# Mutating a nanobody against an HTH cro/C1-type protein

The target was an HTH cro/C1-type domain-containing protein from Oscillospiraceae.

Target sequence: MKKEIRIPAYKRIWCKIRYYQQLNDITNETLAKYLNISVRTLSTYDKDAKNLTLGSIDGFLYNTGLSLEQLNTL

Starting nanobody, numbered sequentially along the chain: QVQLVESGGGLVQAGGSLRLACIASGRTFIVNLMAWFRQAPGKEREFVAAIKRRKGRTYYGESVKGRFTISRDNAKNTVYLQMNRLKPEDTAVYFCAAARVVVSPRLSEERADFWGQGTQVTVSS

Here is the predicted structure of the unmutated complex.
Amino acid sequence: MKKEIRIPAYKRIWCKIRYYQQLNDITNETLAKYLNISVRTLSTYDKDAKNLTLGSIDGFLYNTGLSLEQLNTL
Amino acid sequence: QVQLVESGGGLVQAGGSLRLACIASGRTFIVNLMAWFRQAPGKEREFVAAIKRRKGRTYYGESVKGRFTISRDNAKNTVYLQMNRLKPEDTAVYFCAAARVVVSPRLSEERADFWGQGTQVTVSS
């Protein structure tokens, strides 16, 4: 029997942030500045984003002008 | 917020040229696409051209390809529309628009986040 695996909320949000980056030609340096993290941390979050903070997400929303709902519906 | 102000509209003879400008102000750093739309009397608003802010890739509506050129000046937060070989069919109010997210090559009207007031372009025969 095949198990259904849900996608954690932090992984879904991280995927949306990376999708925004791709759509808008945002560099890793700029994305890291938006999130107030290092560029190295982006690679960490690509593997596992469980430590992505609401503070980082808020910085991203401020710098992009998106609401959290708008980000989630990309 | 972001404010957009158009200029450069006017009356021109068929075959002539005009250059429109759109100056952005406010939180311009959230804008990733700027575009021109136009609306002729009694018609729906039509996509004309768009330019991506960061890499400058351009997109054009079919009726204006080869005649119109969109460009930008990042230092002035200004986007231009050079309109050459104008035809009476180009007569319309031209609107500047901006979007925070580039989802498709042609910006749809409902995806535009900010709009200017419009500038009239009239092409006489």
């Amino acid at each position: 029997m095949k198990k259904e695996i849900r996608i954690p909320a932090y992984k879904r949000i991280w995927c949306k942030i990376r999708y925004y980056q791709q759509l808008n030609d945002i560099t890793n340096e700029t994305l890291a500045k938006y999130l107030n993290i290092s560029v190295r941390t982006l690679s960490t979050y690509d593997k596992d984003a469980k430590n992505l903070t609401l503070g980082s997400i808020d910085g991203f929303l401020y710098n992009t002008g998106l609401s959290l709902e708008q980000l989630n519906t990309l | 917020q972001v404010q957009l102000v158009e200029s450069g509209g006017g009356l021109v003879q068929a075959g002539g040229s005009l250059r429109l400008a759109c100056i952005a102000s406010g939180r311009t750093f959230i804008v990733n696409l700027m575009a021109w739309f136009r609306q002729a009397p009694g018609k729906e608003r039509e996509f004309v051209a768009a330019i991506k802010r960061r890499k400058g890739r351009t997109y054009y509506g079919e009726s204006v390809k080869g005649r119109f050129t969109i460009s930008r000046d990042n230092a002035k937060n200004t986007v231009y529309l050079q309109m050459n070989r104008l035809k009476p069919e180009d007569t319309a109010v031209y609107f500047c628009a901006a979007a925070r997210v580039v989802v498709s090559p042609r910006l749809s009207e409902e995806r535009a986040d900010f709009w200017g007031q419009g500038t009239q372009v009239t092409v006489s025969s």

All structures and binding effects here were predictions, obtained by scoring computer-modelled complexes rather than by experiment.

## R54Q

The mutation R54Q, in the nanobody's CDR2 loop, was predicted to be harmful. Arg54 had rested against the target's Asp25 and Ile26 and hydrogen-bonded to its Tyr34. Glutamine is shorter and uncharged, so it may have suited this acidic spot less well, though the variant could not be placed reliably. The starting design remained the running best.

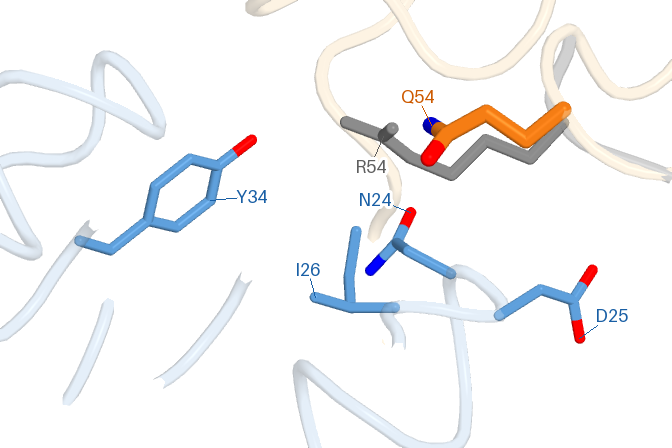
R54Q laid onto the earlier design's pose, with the old side chain gray, the new one orange, and target residues Asn24, Asp25, Ile26 and Tyr34 blue. In every panel, a dashed line is a polar contact in that particular model; the description keeps to bonds found in a majority of the models.

## F29H, N32Y and V102Y

Together, F29H, N32Y and V102Y scored far below the running best. In CDR1, Phe29 had touched target Tyr62 and Asn63, while Asn32 had hydrogen-bonded to target Tyr20 and Asn24. The backbone of CDR3's Val102 had also bonded to Asn24. Two tyrosines might have crowded that residue, but no dependable structure emerged to show it.

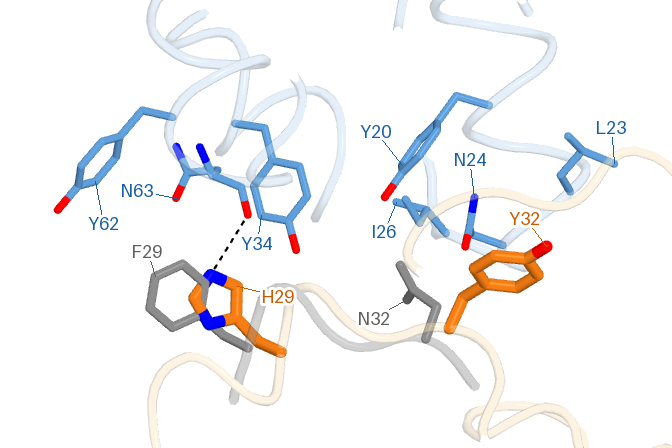
N32Y and F29H near target Tyr20, Asn24, Tyr62 and Asn63.

## N32S

With N32S alone, the nanobody was expected to be a much weaker binder, and its position on the target became uncertain. Serine is polar but shorter than asparagine, and its hydroxyl probably could not replace the amide's hydrogen bonds to target Tyr20 and Asn24.

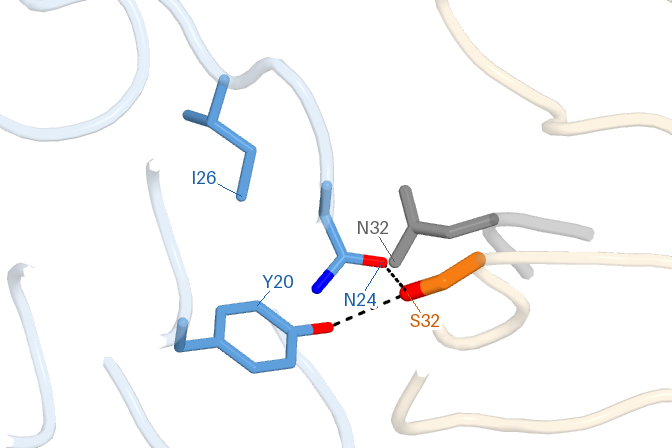
N32S beside target Tyr20, Asn24 and Ile26.

## F29Y and I30V

The pair F29Y and I30V scored below the running best. The binder's Phe29 and Ile30 had covered the target stretch from Tyr62 to Gly65. Adding a hydroxyl and removing a carbon are modest changes, but with both made at once and no trustworthy model of the complex, the cause stayed open.

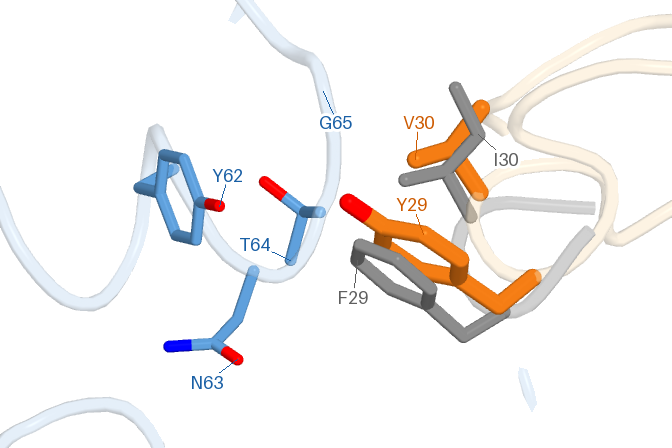
I30V and F29Y along target Tyr62, Asn63, Thr64 and Gly65.

## R54K, K55R and V102L

Combining R54K, K55R and V102L was predicted to be very harmful, and the new contacts could not be established. The binder's Arg54 and Lys55 had both leaned on target Asp25. Both positions stayed positive, so the trouble may have come from their altered shapes or from the larger leucine near target Asn24.

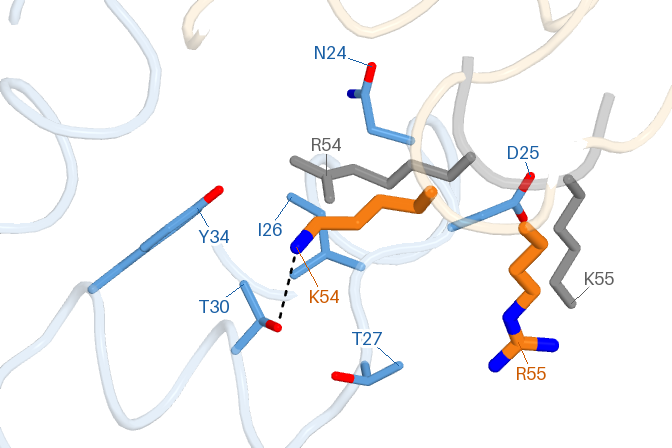
R54K and K55R around target Asp25, Ile26 and Tyr34.

## R54V

The R54V variant was expected to be a weaker binder and had no well-defined pose. Short, nonpolar valine could neither complement the charge of target Asp25 nor offer a side-chain hydrogen bond to Tyr34. As with glutamine, lost reach and charge were plausible causes.

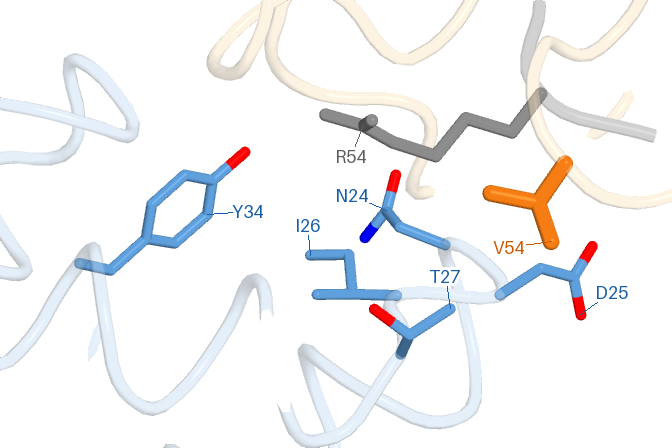
R54V near target Asp25, Ile26 and Tyr34.

## V102A

V102A scored far above the starting design and became the running best. Alanine kept the backbone hydrogen bond to target Asn24, which did not require valine's side chain. Nearby, binder Val101 gained contact with target Leu23, while binder Asn32 lost its hydrogen bond to Asn24. Removing two methyl groups may have let CDR3 settle more comfortably against the target helix.

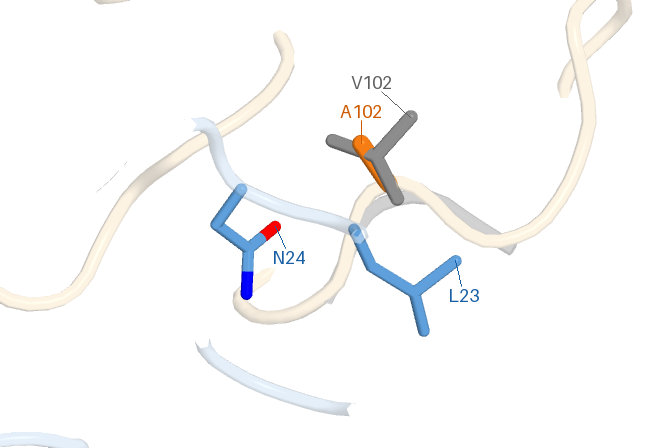
V102A next to target Leu23 and Asn24.

## I30R, K55R and A102V

A variant carrying I30R, K55R and A102V was expected to bind much more weakly than the new running best. It put a charge where Ile30 had met target Thr64 and Gly65, enlarged the side chain beside target Asp25, and restored valine at 102. No reliable pose was found. Undoing the alanine probably contributed, although the mutations' shares could not be separated.

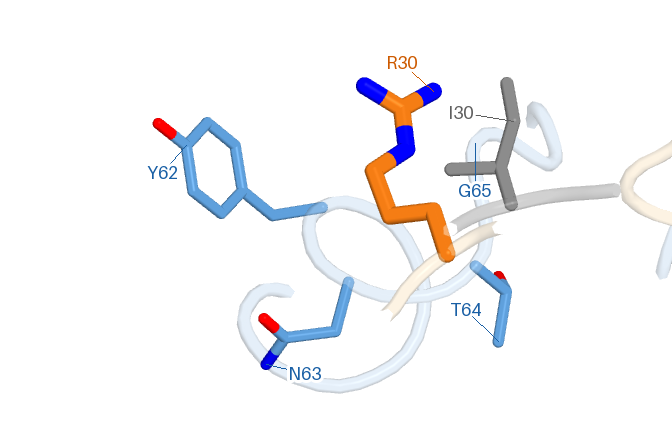
I30R by target Tyr62, Asn63, Thr64 and Gly65.

## F29R and R54G

F29R with R54G was predicted to be harmful. Arg29 hydrogen-bonded to target Asn63, where phenylalanine had simply packed. Gly54, however, only grazed target Asp25, giving up arginine's packing on Asp25 and Ile26 and its bonds to Tyr34 and the Asn24 backbone. Binder Arg100 also stopped packing against target Gly65. The losses apparently outweighed the new bond.

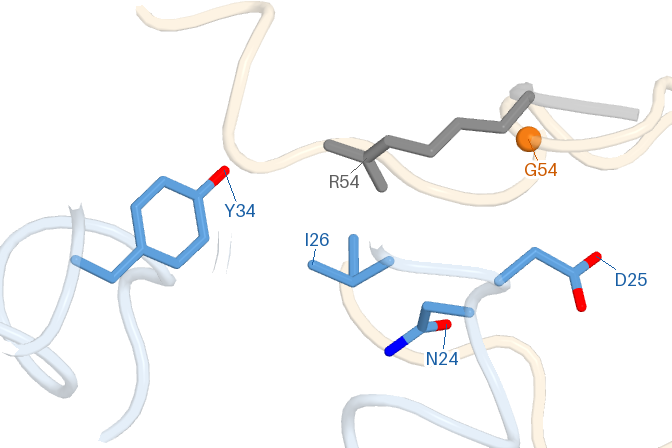
R54G with target Asn24, Asp25, Ile26 and Tyr34.

## N32H, R54E and R100Y

The combination of N32H, R54E and R100Y scored far below the running best and left the binding geometry unresolved. It replaced Asn32, the partner of target Tyr20, and Arg100, which had hydrogen-bonded to target Gln70 and the Gly65 backbone. Glutamate at 54 may also have been repelled by target Asp25.

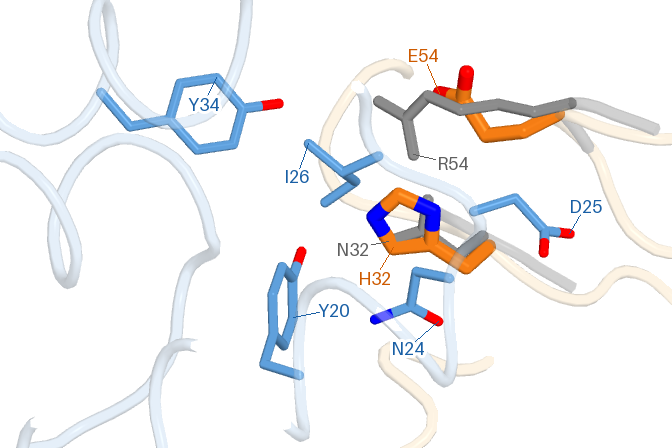
R54E and N32H laid onto the earlier design's pose, near target Tyr20, Asn24, Asp25 and Tyr34.

## F29T and V103Y

F29T and V103Y were predicted to be helpful together, and both joined Ala102 in the running best. Val103 had scarcely reached target Leu23, whereas tyrosine lay against it. Thr29 gave up the contact with target Asn63 and found no stable replacement, and binder Arg100 shifted its packing from target Gly65 to Leu66. An aromatic ring covering a hydrophobic leucine was an appealing explanation, but neither mutation was tested alone.

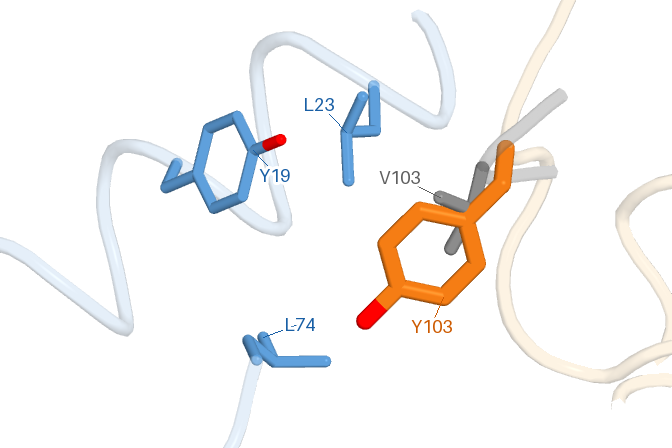
V103Y among target Tyr19, Leu23 and Leu74.

## R54F, K55N and Y103F

With R54F, K55N and Y103F, the nanobody was expected to be a much weaker binder. The contacts explained little. Phe54 still met target Asp25 and Ile26, Asn55 added a hydrogen bond to Asp25, and Phe103 touched target Leu74 as well as Leu23, although binder Arg100 left target Leu66. Removing two positive charges beside Asp25 may have mattered more than the retained packing.

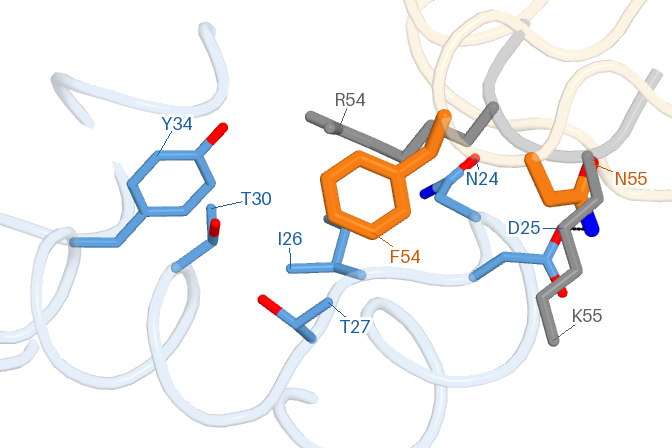
R54F and K55N near target Asp25, Ile26 and Tyr34.

## R27K, R53L and P105L

The variant with R27K, R53L and P105L scored above the running best, and all three mutations were carried forward. Lys27 kept arginine's hydrogen bond to the backbone of target Tyr62. Binder positions 53 and 105 had no lasting contact with the target before or after, and Arg100 lost its packing against target Leu66. These contacts did not account for the gain.

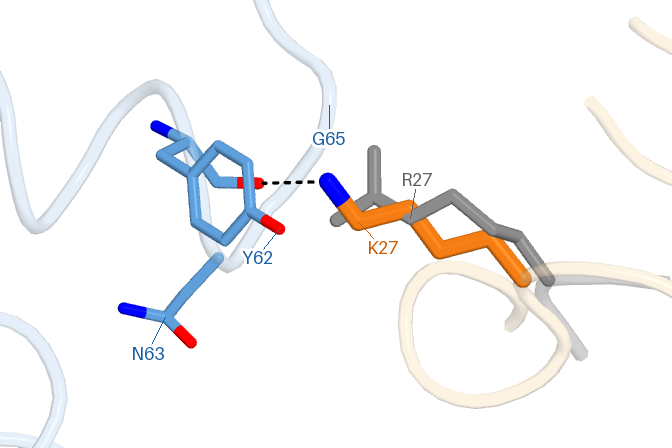
R27K alongside target Tyr62, Asn63 and Gly65.

## N32M

On its own, N32M was predicted to be harmful. Methionine stayed against target Asn24 and reached Ile26, but lost the hydrogen bond to Tyr20. Elsewhere, binder Arg100 gained packing on target Gly65 and Leu66, while binder Arg54 lost it on Asp25. Together with N32S, this suggested that a well-placed amide was worth more here than extra nonpolar contact.

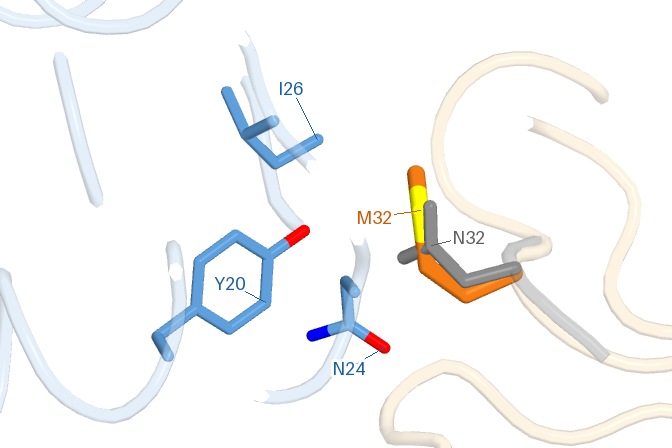
N32M with target Tyr20, Asn24 and Ile26.

## I30R, R100N and Y103V

I30R, R100N and Y103V together scored far below the running best. Asn100 exchanged arginine's bonds to target Gly65 and Gln70 for bonds to Tyr20, Asn24 and Thr64. Meanwhile, Arg30 lost isoleucine's contact with Thr64, and binder Lys27 lost its bond to target Tyr62. Val103 merely brushed target Tyr19 and Leu23, where tyrosine had covered Leu23 and Leu74. New hydrogen bonds seemingly could not offset these losses.

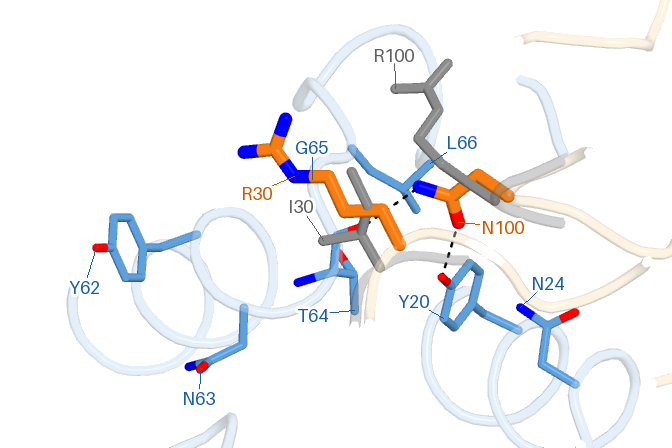
R100N and I30R near target Tyr20, Asn24, Thr64 and Gly65.

## K27R, T29Y and K55P

The set K27R, T29Y and K55P was predicted to be very harmful and yielded no convincing pose. Arginine at 27 had earlier made the same bond to target Tyr62 as lysine, and Thr29 had only skimmed target Tyr34. Proline was a plausible culprit, since it removed the lysine beside target Asp25 and would restrict the CDR2 backbone, but the other mutations could not be cleared.

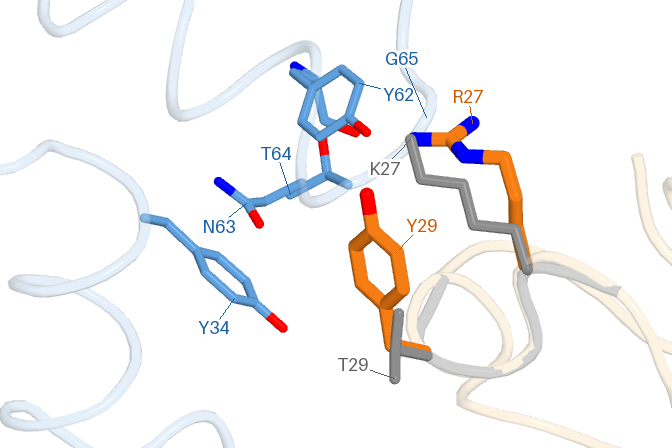
T29Y and K27R laid onto the earlier design's pose, near target Tyr34, Tyr62 and Asn63.

## K52W

The single mutation K52W was expected to make a much weaker binder. Lys52 had formed a salt bridge with target Asp25 and a hydrogen bond to the backbone of Leu23. Tryptophan made only glancing contact with either. Its bulky, neutral ring was probably a poor substitute for a flexible side chain with a charged tip.

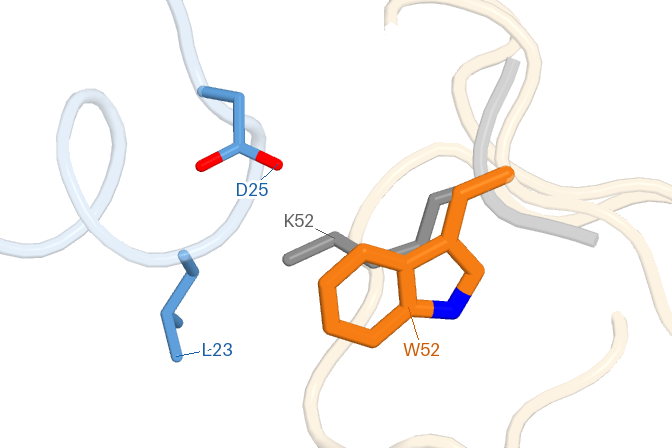
K52W beside target Leu23 and Asp25.

## I30F, N32T and V101S

A variant with I30F, N32T and V101S scored far below the running best and could not be positioned with confidence. It added bulk beside target Thr64 and Gly65, removed the amide bonded to target Tyr20, and put a small polar residue where Val101 had nestled against target Tyr20 and Leu74. Any of these could have contributed.

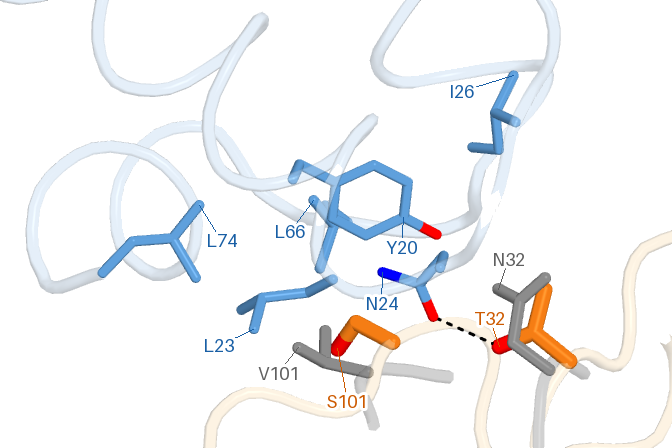
V101S and N32T among target Tyr20, Asn24 and Leu74.

## V101I and A102V

Pairing V101I with A102V was predicted to be very harmful. Ile101 retained contact with target Tyr20 and Leu74 and added Leu66, while Val102 kept the backbone bond to target Asn24, so the contacts revealed no obvious fault. The earlier V102A result pointed to the restored valine, though isoleucine may have added crowding.

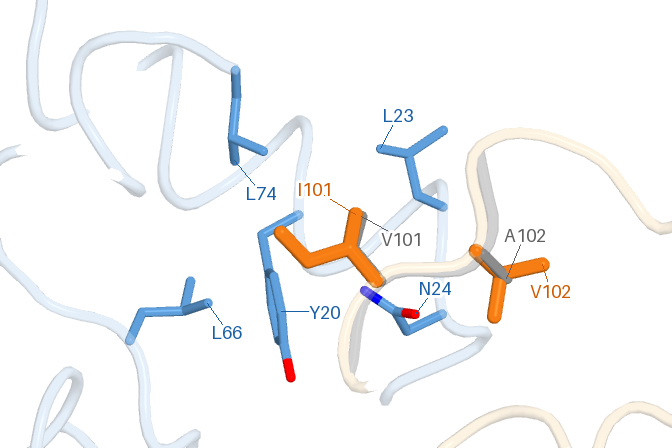
V101I and A102V near target Tyr20, Asn24, Leu66 and Leu74.

## The resulting design

The overall best design carried R27K, F29T, R53L, V102A, V103Y and P105L. It scored far above the start, and its interface was modelled with confidence.

Final sequence: QVQLVESGGGLVQAGGSLRLACIASGKTTIVNLMAWFRQAPGKEREFVAAIKLRKGRTYYGESVKGRFTISRDNAKNTVYLQMNRLKPEDTAVYFCAAARVAYSLRLSEERADFWGQGTQVTVSS

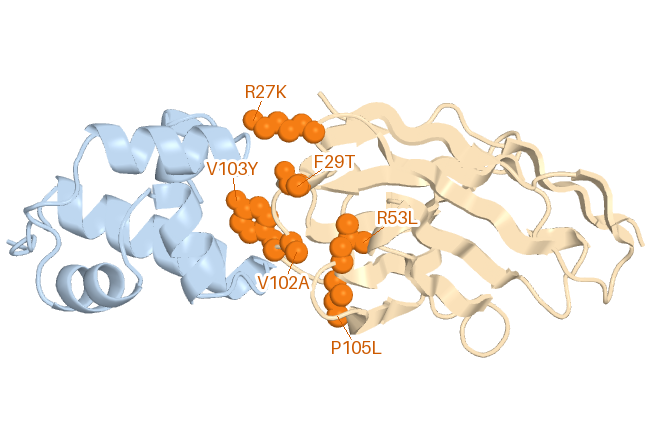
The whole final complex, with the target pale blue, the binder pale orange, and side chains that differ from the start as orange spheres.

## What this target wanted from a binder

Around target Asp25, the predictions favored positive side chains in CDR2. Lys52 supplied the salt bridge, and Arg54 reached across to target Ile26 and Tyr34. Lys55 also touched Asp25, but was never changed alone.

Along the target helix bearing Tyr20, Leu23 and Asn24, they favored asparagine at binder position 32 and a small alanine at 102, the only mutation predicted to help on its own. On either side of that alanine, Val101 and Tyr103 covered a hydrophobic patch formed by target Tyr20, Leu23 and Leu74. From target Tyr62 to Gln70, the binder's Lys27 and Arg100 provided hydrogen bonds and Ile30 provided nonpolar packing. Support for these five residues came only from contacts and combined mutations.

The predictions argued against removing the positive charge at 52 or 54, replacing the amide at 32, or adding bulk at 102. Extra contacts alone were a poor guide, since several variants gained them and were still expected to bind more weakly.